# Reading a minibinder interface on an Acinetobacter GT-D fold protein

A tyrosine near the end of the target chain offers its broad ring to the binder, in a site that also holds methionines, a phenylalanine and several acidic side chains. The target is a glycosyltransferase GT-D fold domain-containing protein from Acinetobacter, and the binder is a helical miniprotein of 69 residues.

Target sequence: MFKFNKKRWLSENKKDLQDFEDQLLYSMIETLEQVEKGKSLARFGDGEITLIDGDDIDFQKADPELAAELVNILRNDDESLLVCLPTILKACNDYEKNWWLKFWYVRWNDLKNKLNFNRHYGHSMVTRPDFFIMYPDKAIEMWKSIWNHKKIILITGEGSRLNLEHHLFDNASERQVIYSVAKNAYSDVSRVVNNVQKVTDKNTLILIALGPTGTVLAKRFSDMGYQALDIGHITSSYDEAIQMESVYFQ

Starting binder: SLLAELEDQLAQLRHKLIQLRFFIKDSEAEAAEGVGGAAERAAMFKRQAADTKAEYDTVMAHYERVKKQ

In silico complex, binder last:
Amino acid sequence: MFKFNKKRWLSENKKDLQDFEDQLLYSMIETLEQVEKGKSLARFGDGEITLIDGDDIDFQKADPELAAELVNILRNDDESLLVCLPTILKACNDYEKNWWLKFWYVRWNDLKNKLNFNRHYGHSMVTRPDFFIMYPDKAIEMWKSIWNHKKIILITGEGSRLNLEHHLFDNASERQVIYSVAKNAYSDVSRVVNNVQKVTDKNTLILIALGPTGTVLAKRFSDMGYQALDIGHITSSYDEAIQMESVYFQ
Amino acid sequence: SLLAELEDQLAQLRHKLIQLRFFIKDSEAEAAEGVGGAAERAAMFKRQAADTKAEYDTVMAHYERVKKQ
Repeated sequence: MFKFNKKRWLSENKKDLQDFEDQLLYSMIETLEQVEKGKSLARFGDGEITLIDGDDIDFQKADPELAAELVNILRNDDESLLVCLPTILKACNDYEKNWWLKFWYVRWNDLKNKLNFNRHYGHSMVTRPDFFIMYPDKAIEMWKSIWNHKKIILITGEGSRLNLEHHLFDNASERQVIYSVAKNAYSDVSRVVNNVQKVTDKNTLILIALGPTGTVLAKRFSDMGYQALDIGHITSSYDEAIQMESVYFQ
Repeated sequence: SLLAELEDQLAQLRHKLIQLRFFIKDSEAEAAEGVGGAAERAAMFKRQAADTKAEYDTVMAHYERVKKQ
């Protein structure tokens, strides 16, 4: 029977994790600086890593082809794409850090064998309430600068919580939405790619909220020469952060 | 740089403080409904929030001094 000893595991793995986070992992601010320079963004969280391990998540059944594609994205060697990971030692707070320690205690040794240590990784939390809470002015400024005066195409699932009319997007020059299916969107990738190509040019910014399929689509559109950002449900995350700040930071 | 390090510390403390204050309110609501242990959790979170606020104020004062140079 395997026994988890957090203190011992951390002491044995701290240097390895610290070297990775210090040398190869961008901060949240640095991550968006790379996007401002034109990089695409593909994010990995616990769900994408769970799918790599062959397990179902709530809106995507495990699929060996999806798992293989996600591993290829983790090993990305294209400078046009920034692949993002959650951090362990630099998590936003002690509760989150402890949760990620338990998650990575199971998975870190397998994951590190799938990484490309010749590339920097970004910070997956740049679209999450945590970022907007930590940097209430700068996070908003950076995201809005990325789509300022641009035509954007928003790709999301039917019934999504992504608010396409949200004021966060109010400085984009034009907004258009393309819908995929609500669940198991990996099966719909080819149709979505074809539909986007009918209405876009290389100056259009592609924004994606489609779970693990969004990670896949960011890579695929990046390979086609677009800038494509896996933004998840950034509008509800922003609203949550504003509410939490207004109630609890006074 | 020192300024960037202080900004990061403030960002972390800001996030922690907001989260602790949310947990205080949540634990107090549970205590009012008679949930066992909730009053003790609320007291714990209040102590942690007070410590976090004191640290935030200390780092903020340091940040302001450095920024003024």

All structures and outcomes here are computed rather than measured, with each change judged by how a structure prediction model rates the interface. Each mutant is compared with its parent, the best design so far. Residues numbered above 69 always belong to the target.

## 1. Leucine in place of Phe22

Phe22, on the binder's first helix, rests against the target's Met244 and Tyr248. What happens with leucine here?

The mutant ranks about the same, and the parent stays. Leu22 keeps only the Tyr248 contact, while binder Lys25 gains a hydrogen bond to that tyrosine. The phenyl ring seems dispensable in this setting.

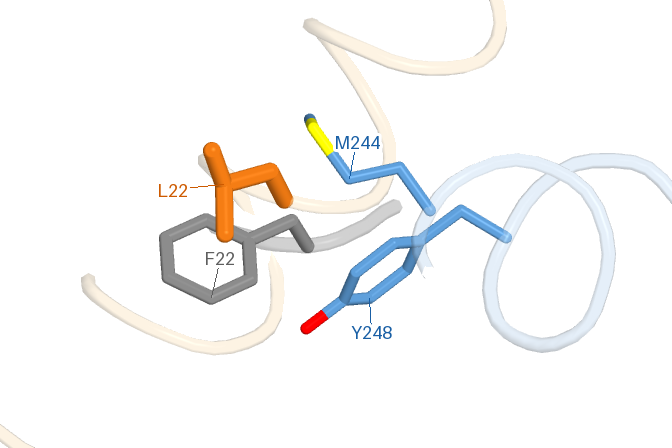
Leucine (orange) in place of binder Phe22 (gray), with target Met244 and Tyr248 in blue. Throughout, dashed lines are the polar contacts of just the one model drawn; the text follows the consensus of the predictions, so the two can differ.

## 2. Tyrosine in place of Arg14

Arg14, on the first helix, forms a salt bridge with the target's Glu245, hydrogen-bonds to the Ile133 backbone and touches Met134, Pro136 and Phe249. How does tyrosine compare?

It ranks far worse. The model cannot place the binder with confidence, plausibly because a neutral ring reproduces neither arginine's charge nor its flexible reach.

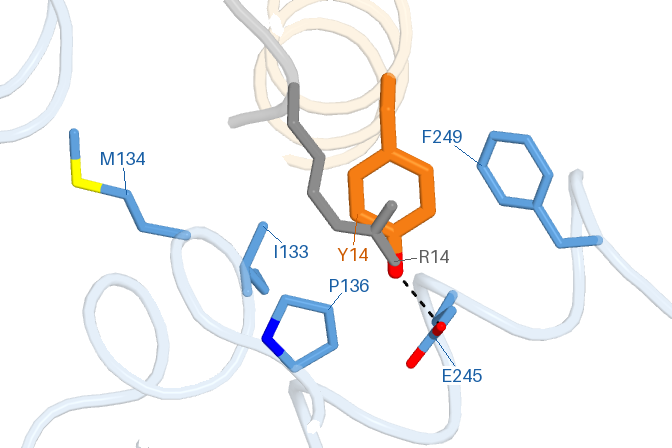
Tyrosine in place of Arg14, with target Ile133, Met134, Pro136, Glu245 and Phe249.

## 3. Glutamate in place of Ala11

One turn earlier, binder Ala11 sets its methyl group against the target's Met134 and Tyr135. What does glutamate do there?

The change is predicted to impair binding severely, and no reliable arrangement emerges. Added bulk, a charge against a largely nonpolar surface, or both could be responsible.

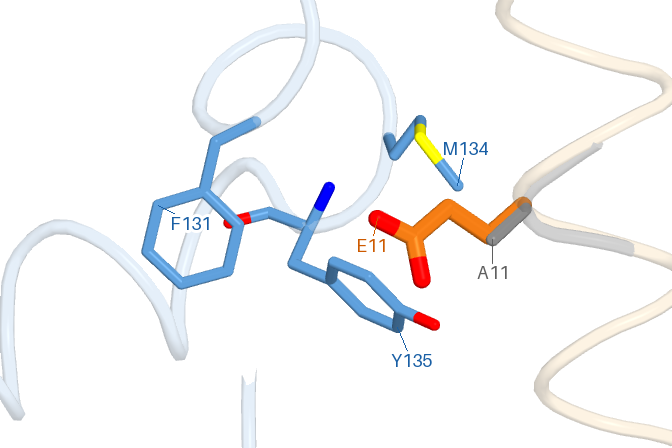
Glutamate in place of Ala11, laid onto the parent's pose, with target Phe131, Met134 and Tyr135.

## 4. Methionine in place of Asp8

Early in the first helix, Asp8 hydrogen-bonds to the target's Tyr135. How does methionine fare?

It comes out behind in the prediction. Met8 only grazes Tyr135, so the binder apparently gives up a hydrogen bond for very little packing.

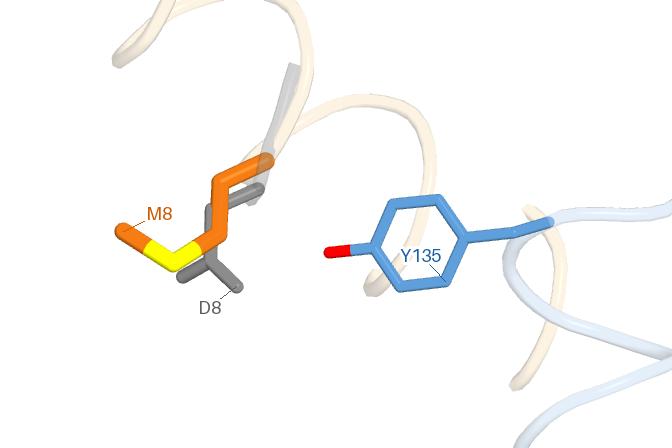
Methionine in place of Asp8, beside target Tyr135.

## 5. Isoleucine in place of Lys25

Late in the first helix, Lys25 lies against the target's Tyr248. What follows from putting isoleucine there?

This mutant is a poorer predicted binder, and its placement is uncertain. A short, branched side chain may be unable to lie along the ring as lysine does.

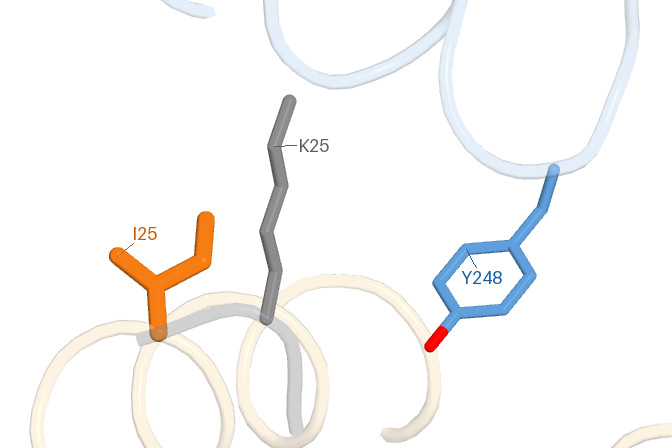
Isoleucine in place of Lys25, with target Tyr248.

## 6. Tryptophan in place of Arg14

Binder Arg14 links the target's Ile133 backbone to Glu245. What about tryptophan, which offers a large surface and a hydrogen-bond donor?

The modelled interface deteriorates sharply, leaving no trustworthy pose. Like tyrosine, tryptophan is rigid and uncharged, and its surface probably cannot repay the loss of the salt bridge.

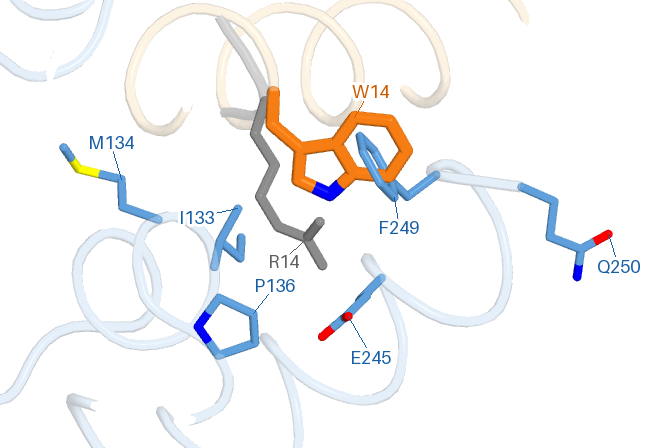
Tryptophan in place of Arg14, laid onto the parent's pose, with target residues including Ile133, Glu245 and Phe249.

## 7. Aspartate in place of Arg14

How does a short, acidic aspartate do where binder Arg14 pairs with the target's Glu245?

It falls far behind in the prediction, and the model settles on no convincing complex. Aspartate likely falls short of arginine's partners and may repel Glu245.

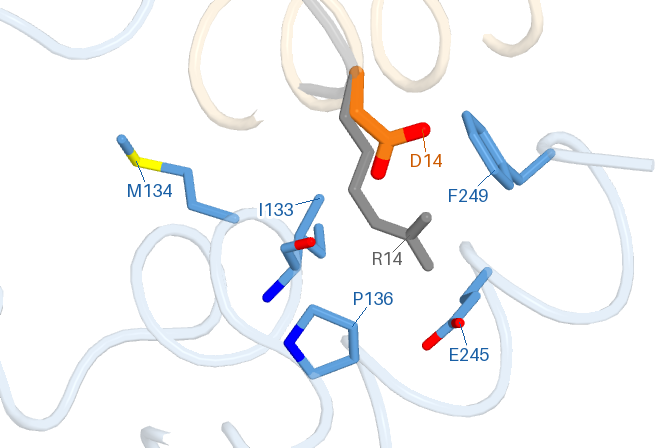
Aspartate in place of Arg14, laid onto the parent's pose, with target residues including Ile133, Met134 and Glu245.

## 8. Arginine in place of Lys25

Arginine keeps the positive charge of binder Lys25, which leans on the target's Tyr248. What does this swap do?

The mutant ranks worse. Arg25 finds no lasting partner, binder Arg21 loses its hydrogen bonds to the backbone of Tyr248 and Phe249, and His15 leaves Ile133. New packing by binder Leu17, Ile18 and Gln19 apparently does not compensate. Together with isoleucine, this suggests that lysine's slender shape matters here.

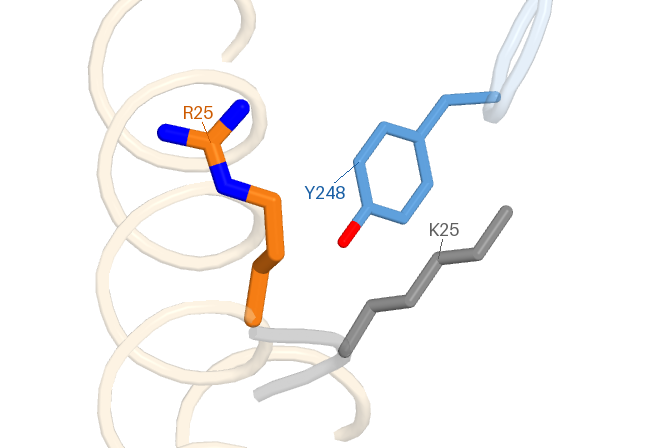
Arginine in place of Lys25, with target Tyr248.

## 9. Tyrosine in place of His15

In the middle of the first helix, His15 hydrogen-bonds to the target's Asn93 and Asp130 and also touches Cys92, Ile133 and Met134. How does tyrosine's larger ring compare?

Predicted binding is essentially unchanged, so histidine stays. Tyr15 loses Asn93 but keeps the other neighbours and the bond to Asp130, suggesting that either polar ring can serve.

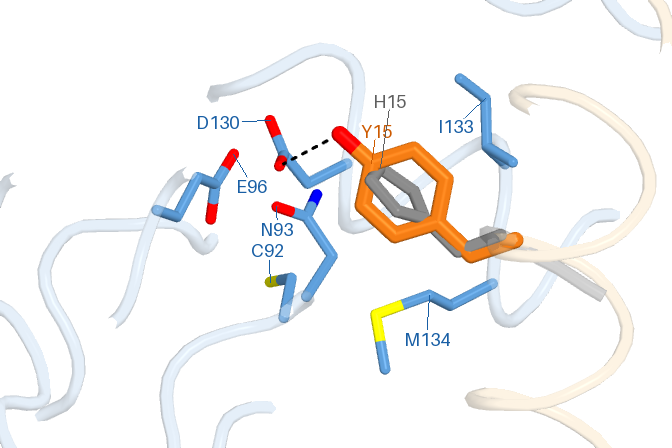
Tyrosine in place of His15, with target residues including Cys92, Asn93, Asp130 and Met134.

## 10. Threonine in place of Ala11

Threonine is uncharged and modestly larger than alanine. What happens when it takes binder Ala11's place against the target's Met134 and Tyr135?

The result is a much poorer predicted binder, with no dependable docking. Charge cannot explain this one, so space may be tight. Threonine's lower helix propensity could also contribute.

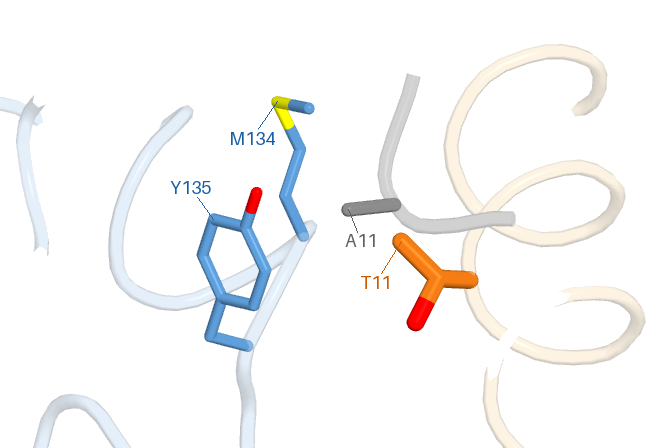
Threonine in place of Ala11, with target Met134 and Tyr135.

## 11. Tyrosine in place of Arg21

Arg21, on the first helix, touches the target's Tyr248 and hydrogen-bonds to the backbone of Tyr248 and Phe249. What does tyrosine make of this position?

The ranking hardly moves, and the parent is retained. Tyr21 lies against Met244, Val247 and Tyr248, while the contacts of binder His15, Leu17 and Ile18 rearrange. The new packing seems roughly to offset the lost hydrogen bonds.

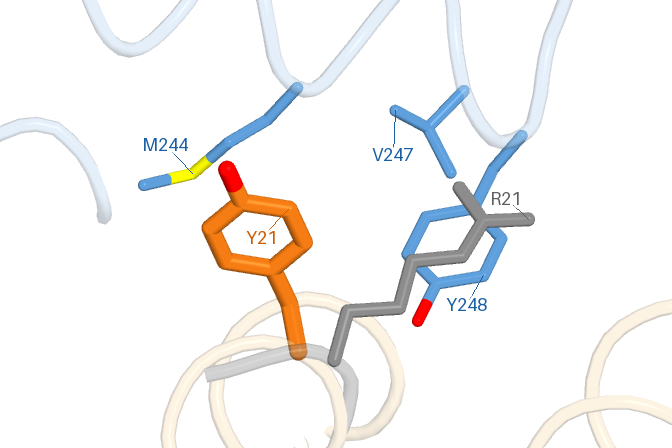
Tyrosine in place of Arg21, with the parent laid onto the new pose beside target Met244, Val247 and Tyr248.

## 12. Tryptophan in place of Arg21

What if tryptophan replaces binder Arg21, with its backbone bonds to the target's Tyr248 and Phe249?

The modelled interface improves, and this mutant becomes the parent. Trp21 spreads over Gln243, Met244, Val247 and Tyr248 and hydrogen-bonds to Glu240. The binder shifts: among other adjustments, its Ile18 leaves Tyr248 and meets Pro129, while its Leu17 picks up Tyr248. The indole's wider face and NH donor may explain why it gains where tyrosine only draws level.

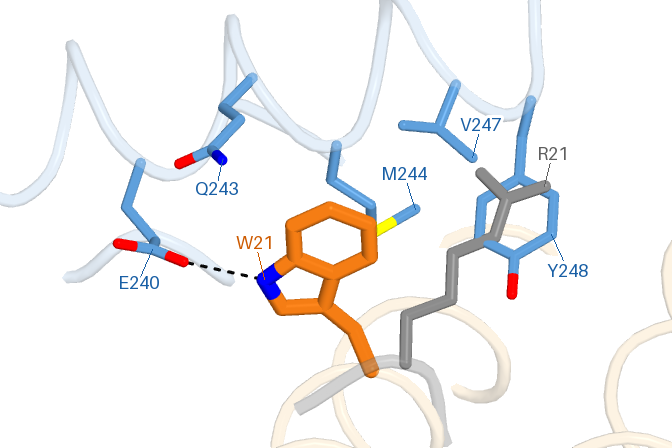
Tryptophan in place of Arg21, with the earlier binder laid onto the new pose beside target Glu240, Gln243, Met244, Val247 and Tyr248.

## 13. Tyrosine in place of Ile18

In the Trp21 parent, Ile18 of the first helix sits among the target's Pro129, Asp130, Ile133 and Met244. How does tyrosine fare there?

It comes out ahead in the prediction and is carried forward. Tyr18 keeps those neighbours and reaches Glu240 with a hydrogen bond. In exchange, Glu240 loses its bond to binder Trp21 and a salt bridge with Lys25, and binder Phe22 leaves Pro129. A ring tipped with a hydroxyl appears to suit this nonpolar patch with an acidic rim.

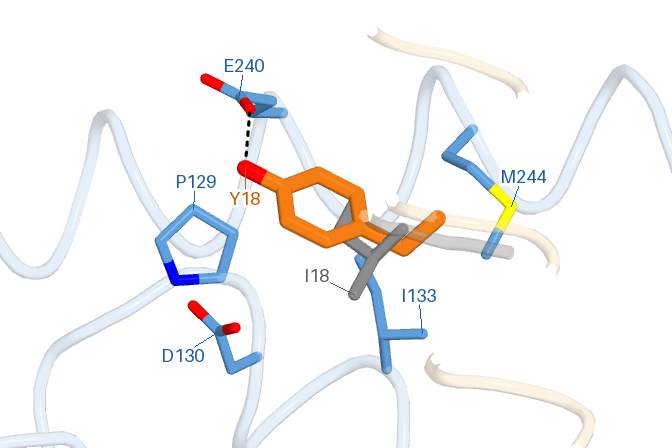
Tyrosine in place of Ile18, with target Pro129, Asp130, Ile133, Glu240 and Met244.

## 14. Tyrosine in place of Ala11

With Tyr18 and Trp21 installed, binder Ala11 still meets the target's Met134 and Tyr135. What does tyrosine do here?

This mutant ranks far worse. Tyr11 touches Cys92 and Met134 but not Tyr135, while binder Arg14 loses its packing against Met134 and His15 its packing against Asp130. All three replacements for alanine are larger, so crowding is a likely common cause.

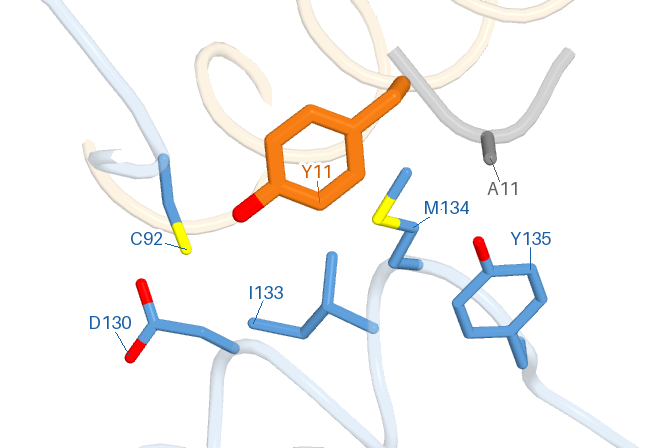
Tyrosine in place of Ala11, with target Cys92, Asp130, Ile133, Met134 and Tyr135.

## 15. Tyrosine in place of Arg14, in the current parent

Binder Arg14 still holds the target's Glu245 and the Ile133 backbone. How does tyrosine compare now that Tyr18 and Trp21 are present?

Again the change is predicted to impair binding greatly, and the binder's position becomes uncertain. The added aromatic contacts do not seem to make the arginine dispensable.

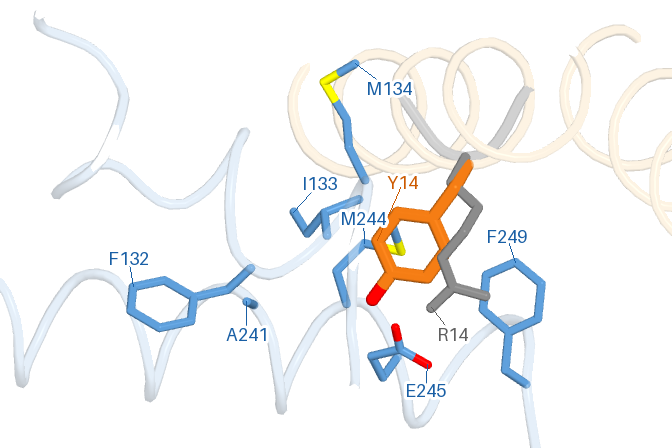
Tyrosine in place of Arg14, laid onto the parent's pose, with target residues including Ile133, Met244, Glu245 and Phe249.

## 16. Glycine in place of Gln19

Gln19, on the first helix, touches Tyr95 in a target loop. What happens when glycine removes the side chain?

The mutant is a better predicted binder and is kept. Gly19 only brushes Asn93 and Tyr95, but binder Phe22 now meets Tyr95, Phe23 meets Asp94, and Asp26 hydrogen-bonds to Tyr95. Binder Trp21 loses Val247, and Lys53 no longer packs against Tyr248. Although glycine usually destabilizes helices, the space it frees may let its neighbours reach the loop.

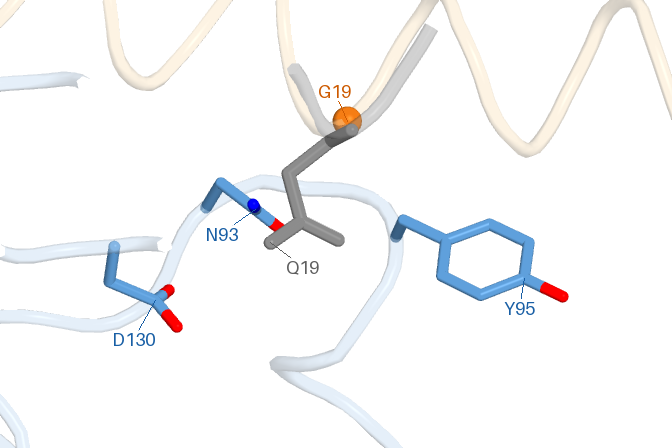
Glycine in place of Gln19, with target Asn93, Tyr95 and Asp130.

## What this target wants from a binder

The best design combines Tyr18, Gly19 and Trp21. It ranks far better than the start, and its interface is predicted with confidence.

Final binder: SLLAELEDQLAQLRHKLYGLWFFIKDSEAEAAEGVGGAAERAAMFKRQAADTKAEYDTVMAHYERVKKQ

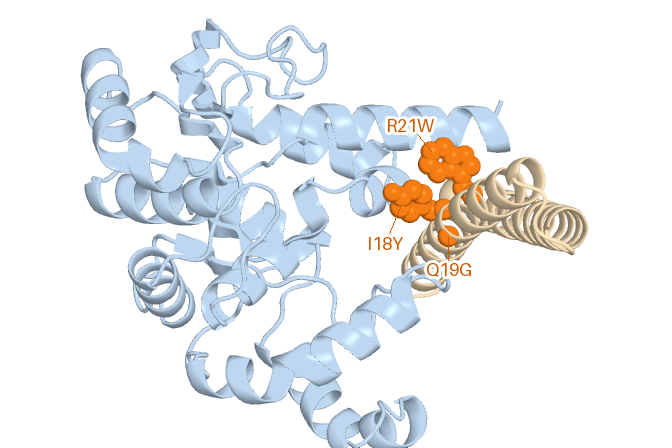
The final complex, with the target pale blue, the binder pale orange and side chains that differ from the start as orange spheres.

The predictions favor a first helix with a small alanine at position 11, against the target's Met134 and Tyr135, and arginine at 14, joining Glu245 to the Ile133 backbone. Position 15 accepts histidine or tyrosine bonded to Asp130. Large aromatics follow: tyrosine at 18 to reach Glu240, and tryptophan at 21 to cover Met244 and Tyr248.

Glycine is favored at 19, where binder Phe22, Phe23 and Asp26 then engage the Tyr95 loop. Binder Leu17 and the second helix's Ala49, Lys53 and Tyr56 contact the target's Tyr248 and Phe249 region, though no mutant tests them.

The predictions argue most strongly against larger side chains at 11 and aromatic or acidic ones at 14. In the starting design, they also prefer aspartate to methionine at 8, and lysine to isoleucine or arginine at 25.